Engineer: How does a binder hold a mostly helical surface where acidic side chains lie beside nonpolar ones and a lysine? The target is 5-carboxymethyl-2-hydroxymuconate isomerase from Roseobacteraceae: MPLLSITVHQDIWPACQEDLTEALPAIRQMLCEKLAVGQEFASLTITPVFGLPDQIKVNGDLRVLGKESRGPEVLQDVAEALQTLLSKAASSHASVRITTMNPATYMAKR

The starting nanobody, numbered sequentially rather than by an antibody scheme, is: QLQLVESGGGLVQAGGSLRLSCTASGRVKRSGWFRQGPGKEREFVARINVIDGDTYYADSVKGRFTISRDNAKNTLYLQMNSLKSEDTAVYYCAARVFVSSPSEVTEKSWGKGTRVTVSS

Predicted structure:
Amino acid sequence: MPLLSITVHQDIWPACQEDLTEALPAIRQMLCEKLAVGQEFASLTITPVFGLPDQIKVNGDLRVLGKESRGPEVLQDVAEALQTLLSKAASSHASVRITTMNPATYMAKR
Amino acid sequence: QLQLVESGGGLVQAGGSLRLSCTASGRVKRSGWFRQGPGKEREFVARINVIDGDTYYADSVKGRFTISRDNAKNTLYLQMNSLKSEDTAVYYCAARVFVSSPSEVTEKSWGKGTRVTVSS
């Protein structure tokens, strides 16, 4: 179950809020295609944040369950596509992080 | 692909007014103004949604600047009143091409900029 948390620095939020929000369906489609999951299992959120003015202003934090089918090459491909979509939508360089969660210790109630 | 041409910049005394214009070569979805002052990073000034007319302004310009659009001329305006020396900058028009596909994410297009100098 992919969980994507997007944080956007408050200084650029007014400029990119609508563009980022409109990009969410395209981002979800990319995640579902590359990770082989149904759209109902992908959760995407955007949060405006305060931060230092000289740091990267858009950050994507993606959590995925670990699976043999999700090796380093797949995750690298997802990271690159996600960074591209976020950077285009925000008109700002985006940073992306992917964390693989251990299925043996993961618990979720939807 | 999308061409954006700004005009209307110049030298003006503090307290004065200027109106900037930006003409787009094609249909746009959202458009806005950014500026870059001496020694500063480019910053957001104002934007307008072409479809619903919603506007947003940076706090530093609220109440003094007004963004508007003439759809027939495909032209974006920025009316700048009560100008201050801090408003001295190169002003850039920015827009995204209108696309009907919801899964397409396009890059923002930029004009070459028009210089505004506010003297005291």
């Amino acid at each position: 179950m992919p969980l994507l948390s997007i944080t956007v620095h408050q200084d650029i939020w007014p400029a990119c809020q609508e563009d980022l929000t409109e990009a969410l369906p395209a981002i979800r489609q990319m995640l579902c295609e590359k990770l082989a999951v149904g759209q109902e299992f992908a959760s995407l959120t955007i949060t405006p944040v305060f931060g230092l003015p000289d740091q990267i202003k858009v950050n994507g934090d993606l959590r995925v369950l670990g699976k043999e089918s999700r090796g380093p090459e797949v995750l690298q491909d997802v990271a690159e596509a996600l960074q591209t979509l976020l950077s285009k939508a925000a008109s700002s360089h985006a940073s992306v992080r992917i964390t693989t969660m251990n299925p043996a210790t993961y618990m979720a109630k939807r | 692909q999308l061409q954006l041409v700004e005009s209307g910049g110049g030298l003006v005394q503090a307290g004065g007014s200027l109106r900037l214009s930006c003409t787009a070569s094609g249909r746009v979805k959202r458009s806005g103004w950014f500026r870059q002052g001496p020694g500063k990073e480019r910053e957001f000034v104002a934007r307008i949604n072409v479809i619903d007319g919603d506007t947003y302004y940076a706090d530093s310009v609220k109440g003094r600047f007004t963004i508007s659009r003439d759809n027939a001329k495909n032209t974006l305006y920025l009316q700048m009143n009560s100008l201050k020396s801090e408003d001295t900058a190169v002003y850039y028009c920015a827009a995204r091409v209108f696309v009907s596909s919801p899964s397409e994410v396009t890059e923002k297009s930029w004009g070459k900029g028009t210089r505004v100098t506010v003297s005291s």

Analyst: Burying charged groups costs them their water, so an interface has to offer something in return. All the structures and outcomes here are computed, not measured.

Engineer: What does the nanobody replacement V105->Y, in the CDR3 loop, do?

Analyst: The predicted effect is strongly negative. Valine nestles against the target's A23, L85, K88 and A89, whereas the tyrosine variant has no reliable placement. The ring is probably too large for that patch.

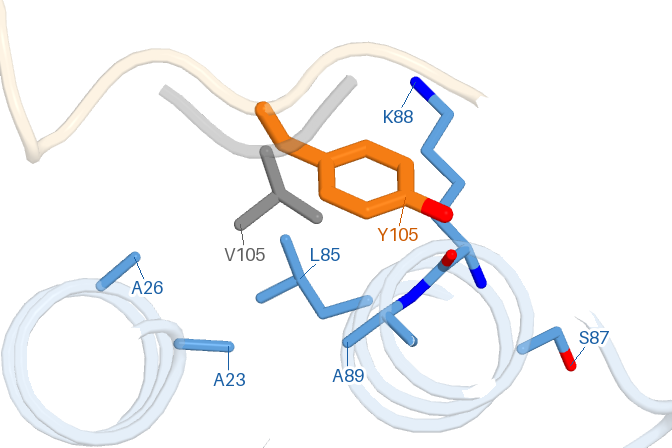
V105->Y laid onto the earlier pose, with the old side chain gray, the new one orange, and target residues including A23, L85, K88 and A89 blue. Dashes in these pictures mark polar contacts in a single prediction; some don't hold up in repeat predictions, and the text doesn't count them.

Engineer: And V99->R, in the same loop?

Analyst: This is expected to be a stronger binder and becomes the running best. Valine makes no lasting contact, while the longer arginine hydrogen-bonds to the backbone of target E22.

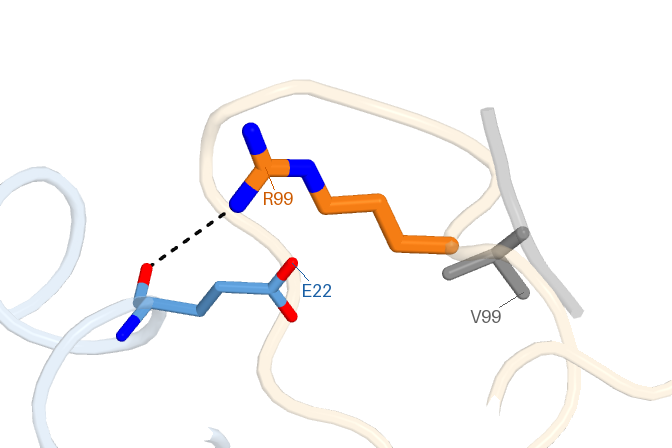
V99->R beside target E22.

Engineer: What about K29->Y, in CDR1?

Analyst: By the model, it is far less likely to bind. Lysine forms a salt bridge with target E22, which neutral tyrosine cannot do, and that may be why the variant's docking becomes uncertain.

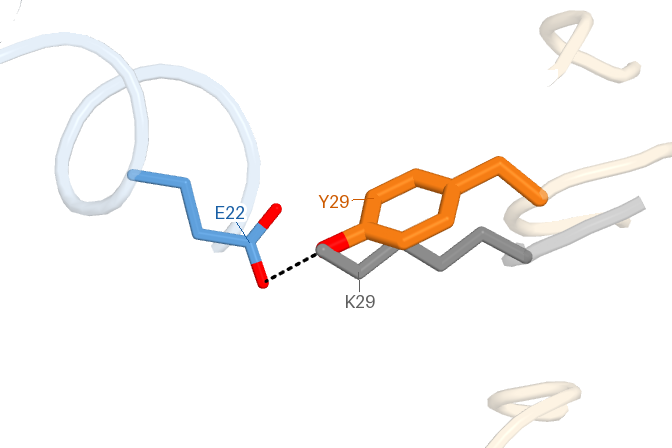
K29->Y beside target E22.

Engineer: Next door, R30->D?

Analyst: A much weaker binder is expected. Arginine lies against the target's E18 and D19 and forms salt bridges with both and with E22. Aspartate gives no dependable pose, plausibly because those acids repel it.

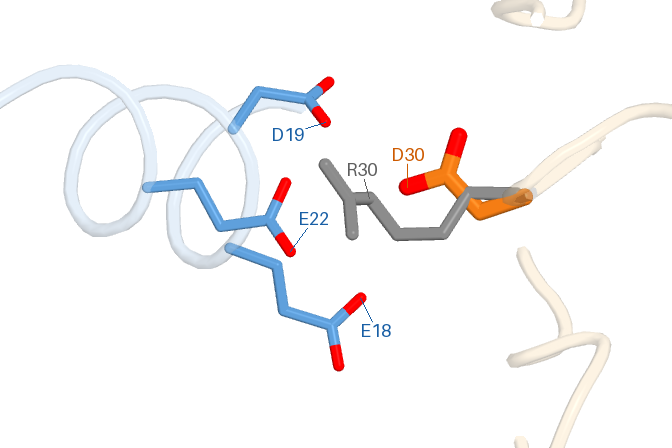
R30->D laid onto the earlier pose, with target E18, D19 and E22.

Engineer: How does S103->Y fare in CDR3?

Analyst: The predicted effect is about neutral, so serine stays. It grazes the target's A26 and Q29, while tyrosine rests on target P25 and Q29. The extra packing brings no evident benefit.

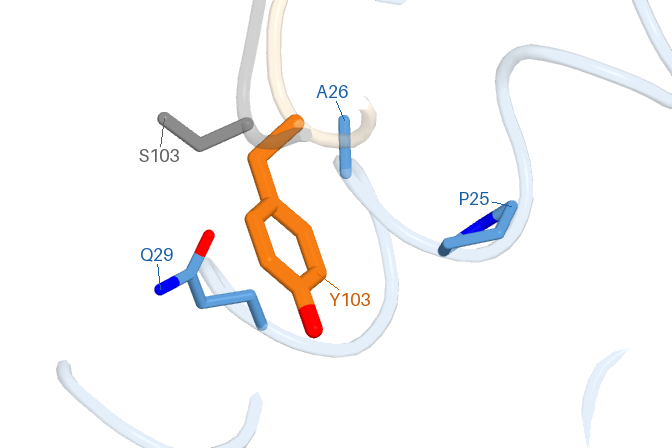
S103->Y with target P25, A26 and Q29.

Engineer: And R47->N, at the edge of CDR2?

Analyst: Predicted binding is essentially unchanged, and arginine stays. It hydrogen-bonds to the target's P14 backbone and leans on E18, which asparagine only brushes. Binder R30 loses its bridge to E18, but binder Y56 gains contacts with target Q17 and E18, perhaps compensating.

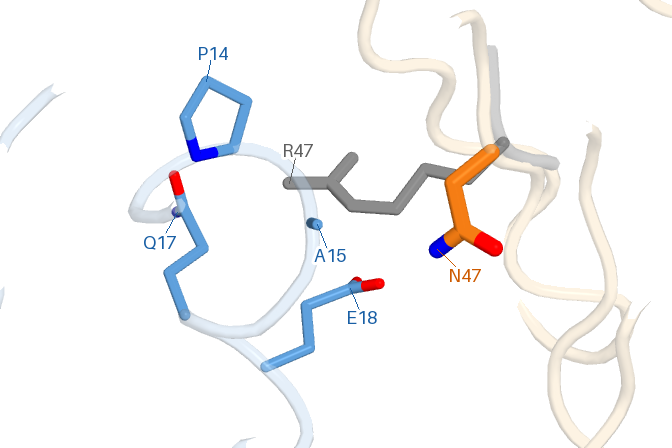
R47->N with target P14, A15, Q17 and E18.

Engineer: What happens with E107->N, in CDR3?

Analyst: Binding becomes far less likely, by the model. Glutamate sits against target K88, and the asparagine variant cannot be placed with confidence. Length or negative charge may matter near that lysine, though no salt bridge is modelled.

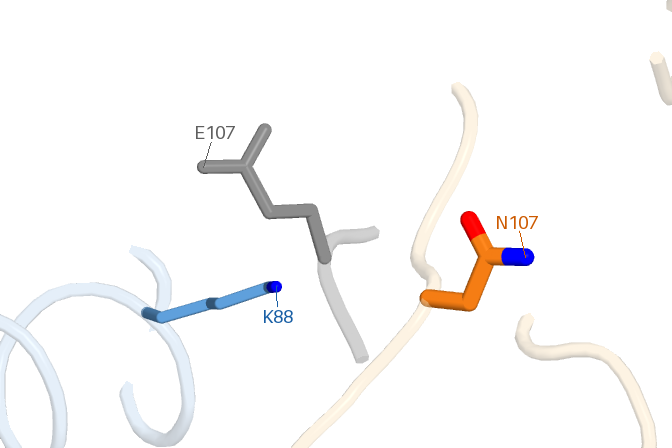
E107->N beside target K88.

Engineer: And its neighbour, T106->Y?

Analyst: The predicted effect is sharply negative. Threonine only skims target K88, yet tyrosine leaves no convincing pose. So slight a contact does not explain the loss; the ring might crowd the interface or disturb the loop.

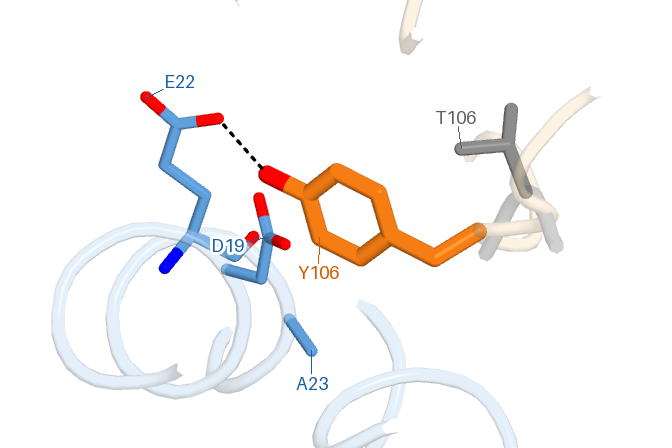
T106->Y with target D19, E22 and A23.

Engineer: What does N49->W do in CDR2?

Analyst: It is expected to be a weaker binder. Asparagine's hydrogen bond to target E18 gives way to tryptophan packing against E18 and E22, and binder R30 loses its hold on E18. Bulk seems a poor trade for polar contacts here.

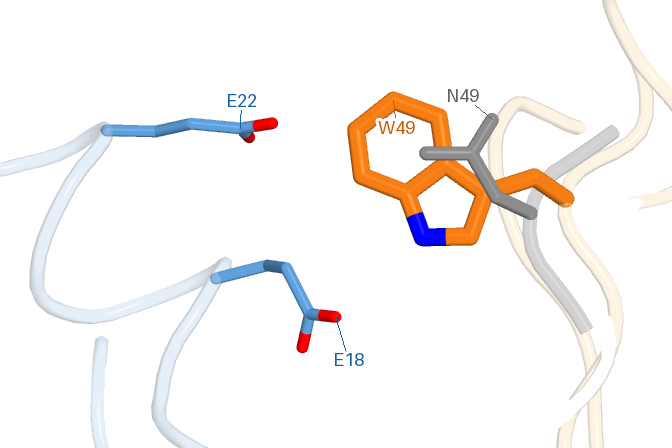
N49->W with target E18 and E22.

Engineer: How about R30->N?

Analyst: The model makes this far less likely to bind. Short, neutral asparagine cannot reproduce the bridges to target E18, D19 and E22, and no trustworthy pose emerges. Merely avoiding a negative charge is apparently not enough.

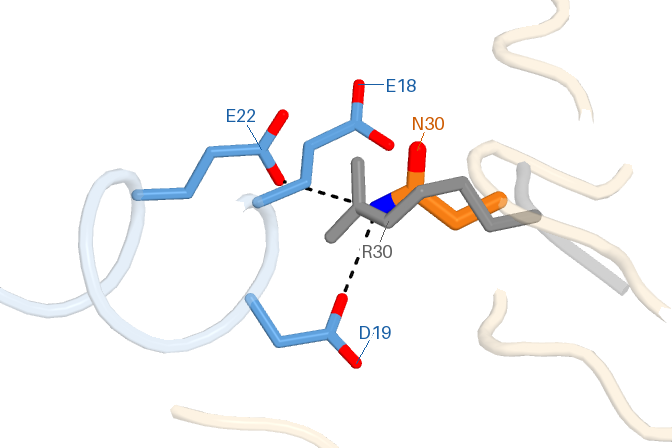
R30->N with target E18, D19 and E22.

Engineer: This round combines S31->M/D54->K, in CDR1 and CDR2. What follows?

Analyst: The predicted effect is positive, and both join the running best. Neither position steadily touches the target, before or after. Binder R47 gains packing against target A15, and binder Y56 shifts its packing from target P14 to E18. A more positive charge may suit this acidic site, but neither replacement can be credited alone.

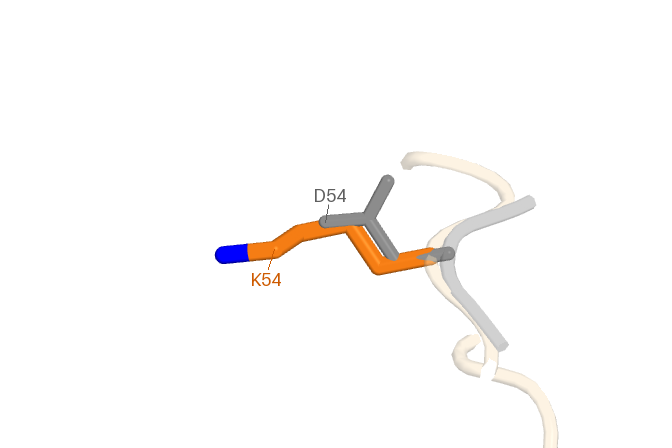
D54->K, with no target residue near enough to draw.

Engineer: What about R47->K?

Analyst: A stronger binder is expected, so lysine is carried forward. By now arginine contacts the target's P14, A15 and E18. Lysine keeps only the packing and backbone hydrogen bond at A15, while binder Y56 regains target P14. These contacts do not clearly explain the gain.

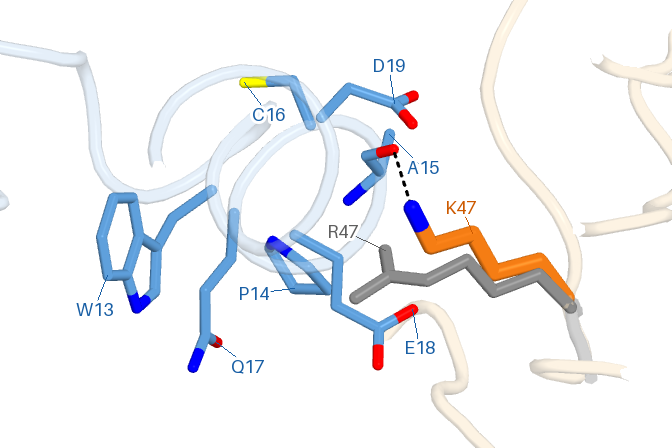
R47->K with target residues W13 through D19.

Engineer: And R30->G/R99->Y together?

Analyst: The predicted effect is heavily negative. Binder R30 bridges the target's E18, D19 and E22, and binder R99 now bridges E22 too. Without both arginines, the pose is unresolved. The other replacements at 30 suggest that glycine could suffice for the damage, but this round cannot separate the two.

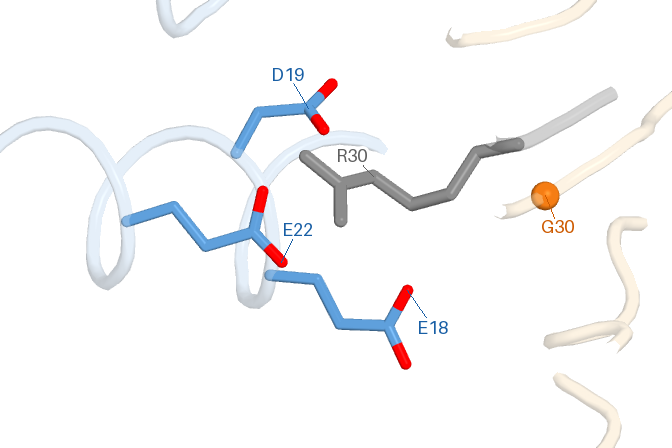
R30->G with target E18, D19 and E22.

Engineer: What does R30->Y give?

Analyst: It is expected to be a far weaker binder. Tyrosine packs and hydrogen-bonds with target E18 and E22, but arginine's salt bridges are gone. Binder N49 and R96 also lose some packing, although binder K108 gains a bridge to target D19. Position 30 appears to need charge as well as contact.

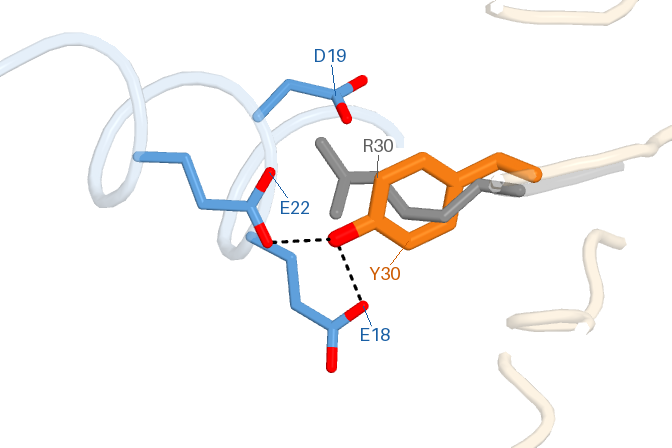
R30->Y with target E18, D19 and E22.

Engineer: And R99->L?

Analyst: That is less likely to bind, by the model. Arginine's packing and salt bridge with target E22 vanish, and leucine finds no stable partner. New links from binder R96 to target S91 and binder K108 to target D19 apparently fail to compensate.

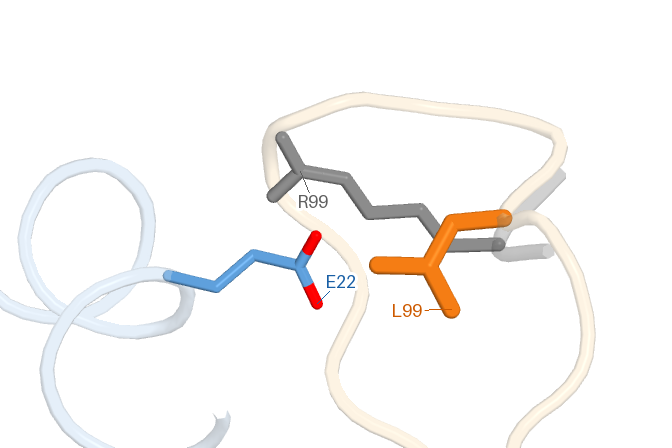
R99->L beside target E22.

Engineer: At the same position, R99->T?

Analyst: The prediction hardly moves, and arginine stays. Threonine also loses target E22, with the same new links as leucine, while binder R30 loses its bridge to target E18 and binder K108 its packing against target S91. Since valine and leucine both trail arginine, polarity may matter more here than the salt bridge.

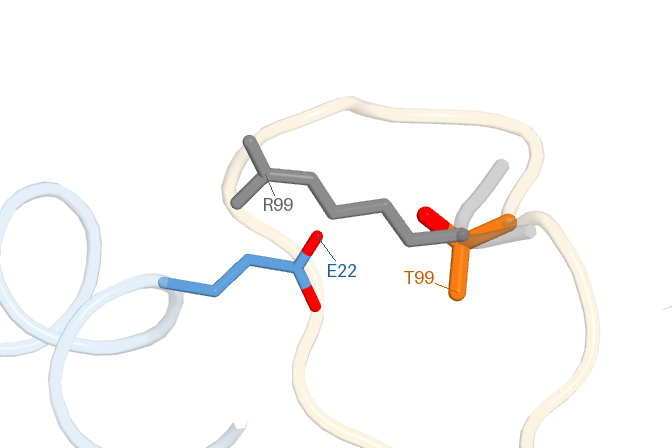
R99->T beside target E22.

Engineer: What about R96->H, early in CDR3?

Analyst: The model rates it much less likely to bind. Arginine bridges target D19, packs against D19 and A89, and hydrogen-bonds to the target backbone at K88 and A89. Histidine merely grazes target D19 and E22. Shorter and mostly neutral, it probably cannot tie the two helical stretches together, and new polar contacts from binder K108 do not rescue it.

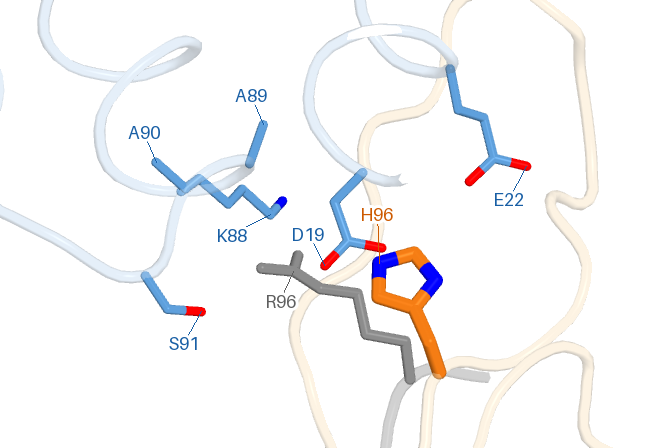
R96->H with target D19, E22 and K88 through S91.

Engineer: And K108->L, late in that loop?

Analyst: The predicted effect is positive, making this the running best. Leucine rests against target S91 as lysine does, while binder R99 loses its bridge to target E22. The contacts leave the gain unexplained, though leucine may be cheaper to bury than an unpaired charge.

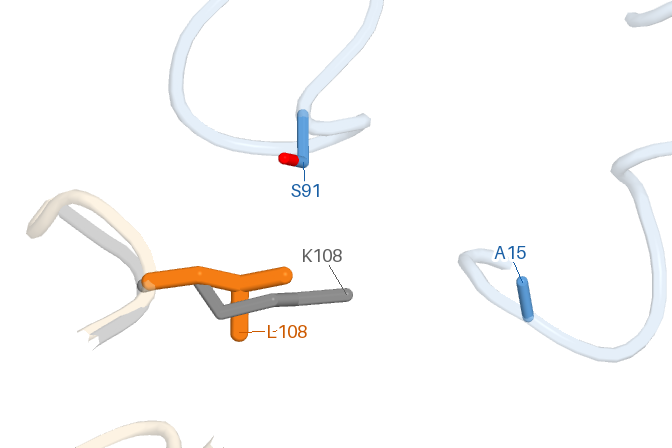
K108->L with target A15 and S91.

Engineer: Which design ranks highest overall?

Analyst: The one carrying S31->M/R47->K/D54->K/V99->R/K108->L, which has a confidently modelled interface and is expected to be a far stronger binder than the start: QLQLVESGGGLVQAGGSLRLSCTASGRVKRMGWFRQGPGKEREFVAKINVIDGKTYYADSVKGRFTISRDNAKNTLYLQMNSLKSEDTAVYYCAARVFRSSPSEVTELSWGKGTRVTVSS

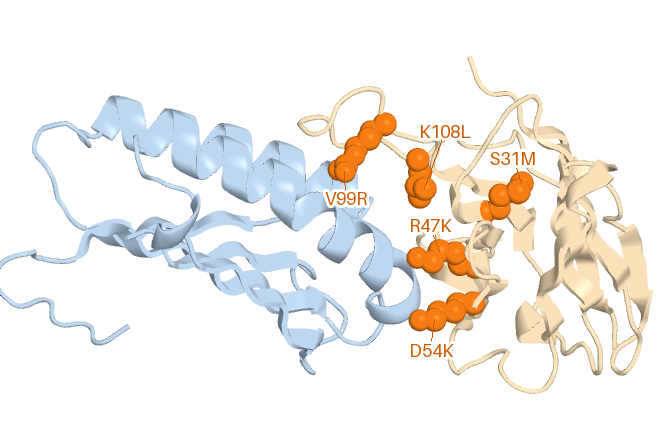
The final complex, with the target pale blue, the binder pale orange and side chains that differ from the start as orange spheres.

Engineer: So what does this target want from a binder?

Analyst: The predictions favor long, positive side chains facing the target's E18, D19 and E22. Binder R30 engages all three, K29 pairs with E22, and R96 links D19 to the target backbone at K88 and A89. On the nonpolar patch they favor compact binder V105, with T106 and E107 kept beside target K88.

Around that core, they favor lysine at binder position 47, a small hydrogen-bonding residue at 49, a polar one at 99, leucine at 108, and M31 with K54 as a pair. Binder F44 and Y56 cover the area around target P14, though neither is varied on its own. They disfavor removing the positive charges at binder positions 29, 30 or 96, shortening and neutralizing 107, and putting large aromatic rings at 49, 105 or 106.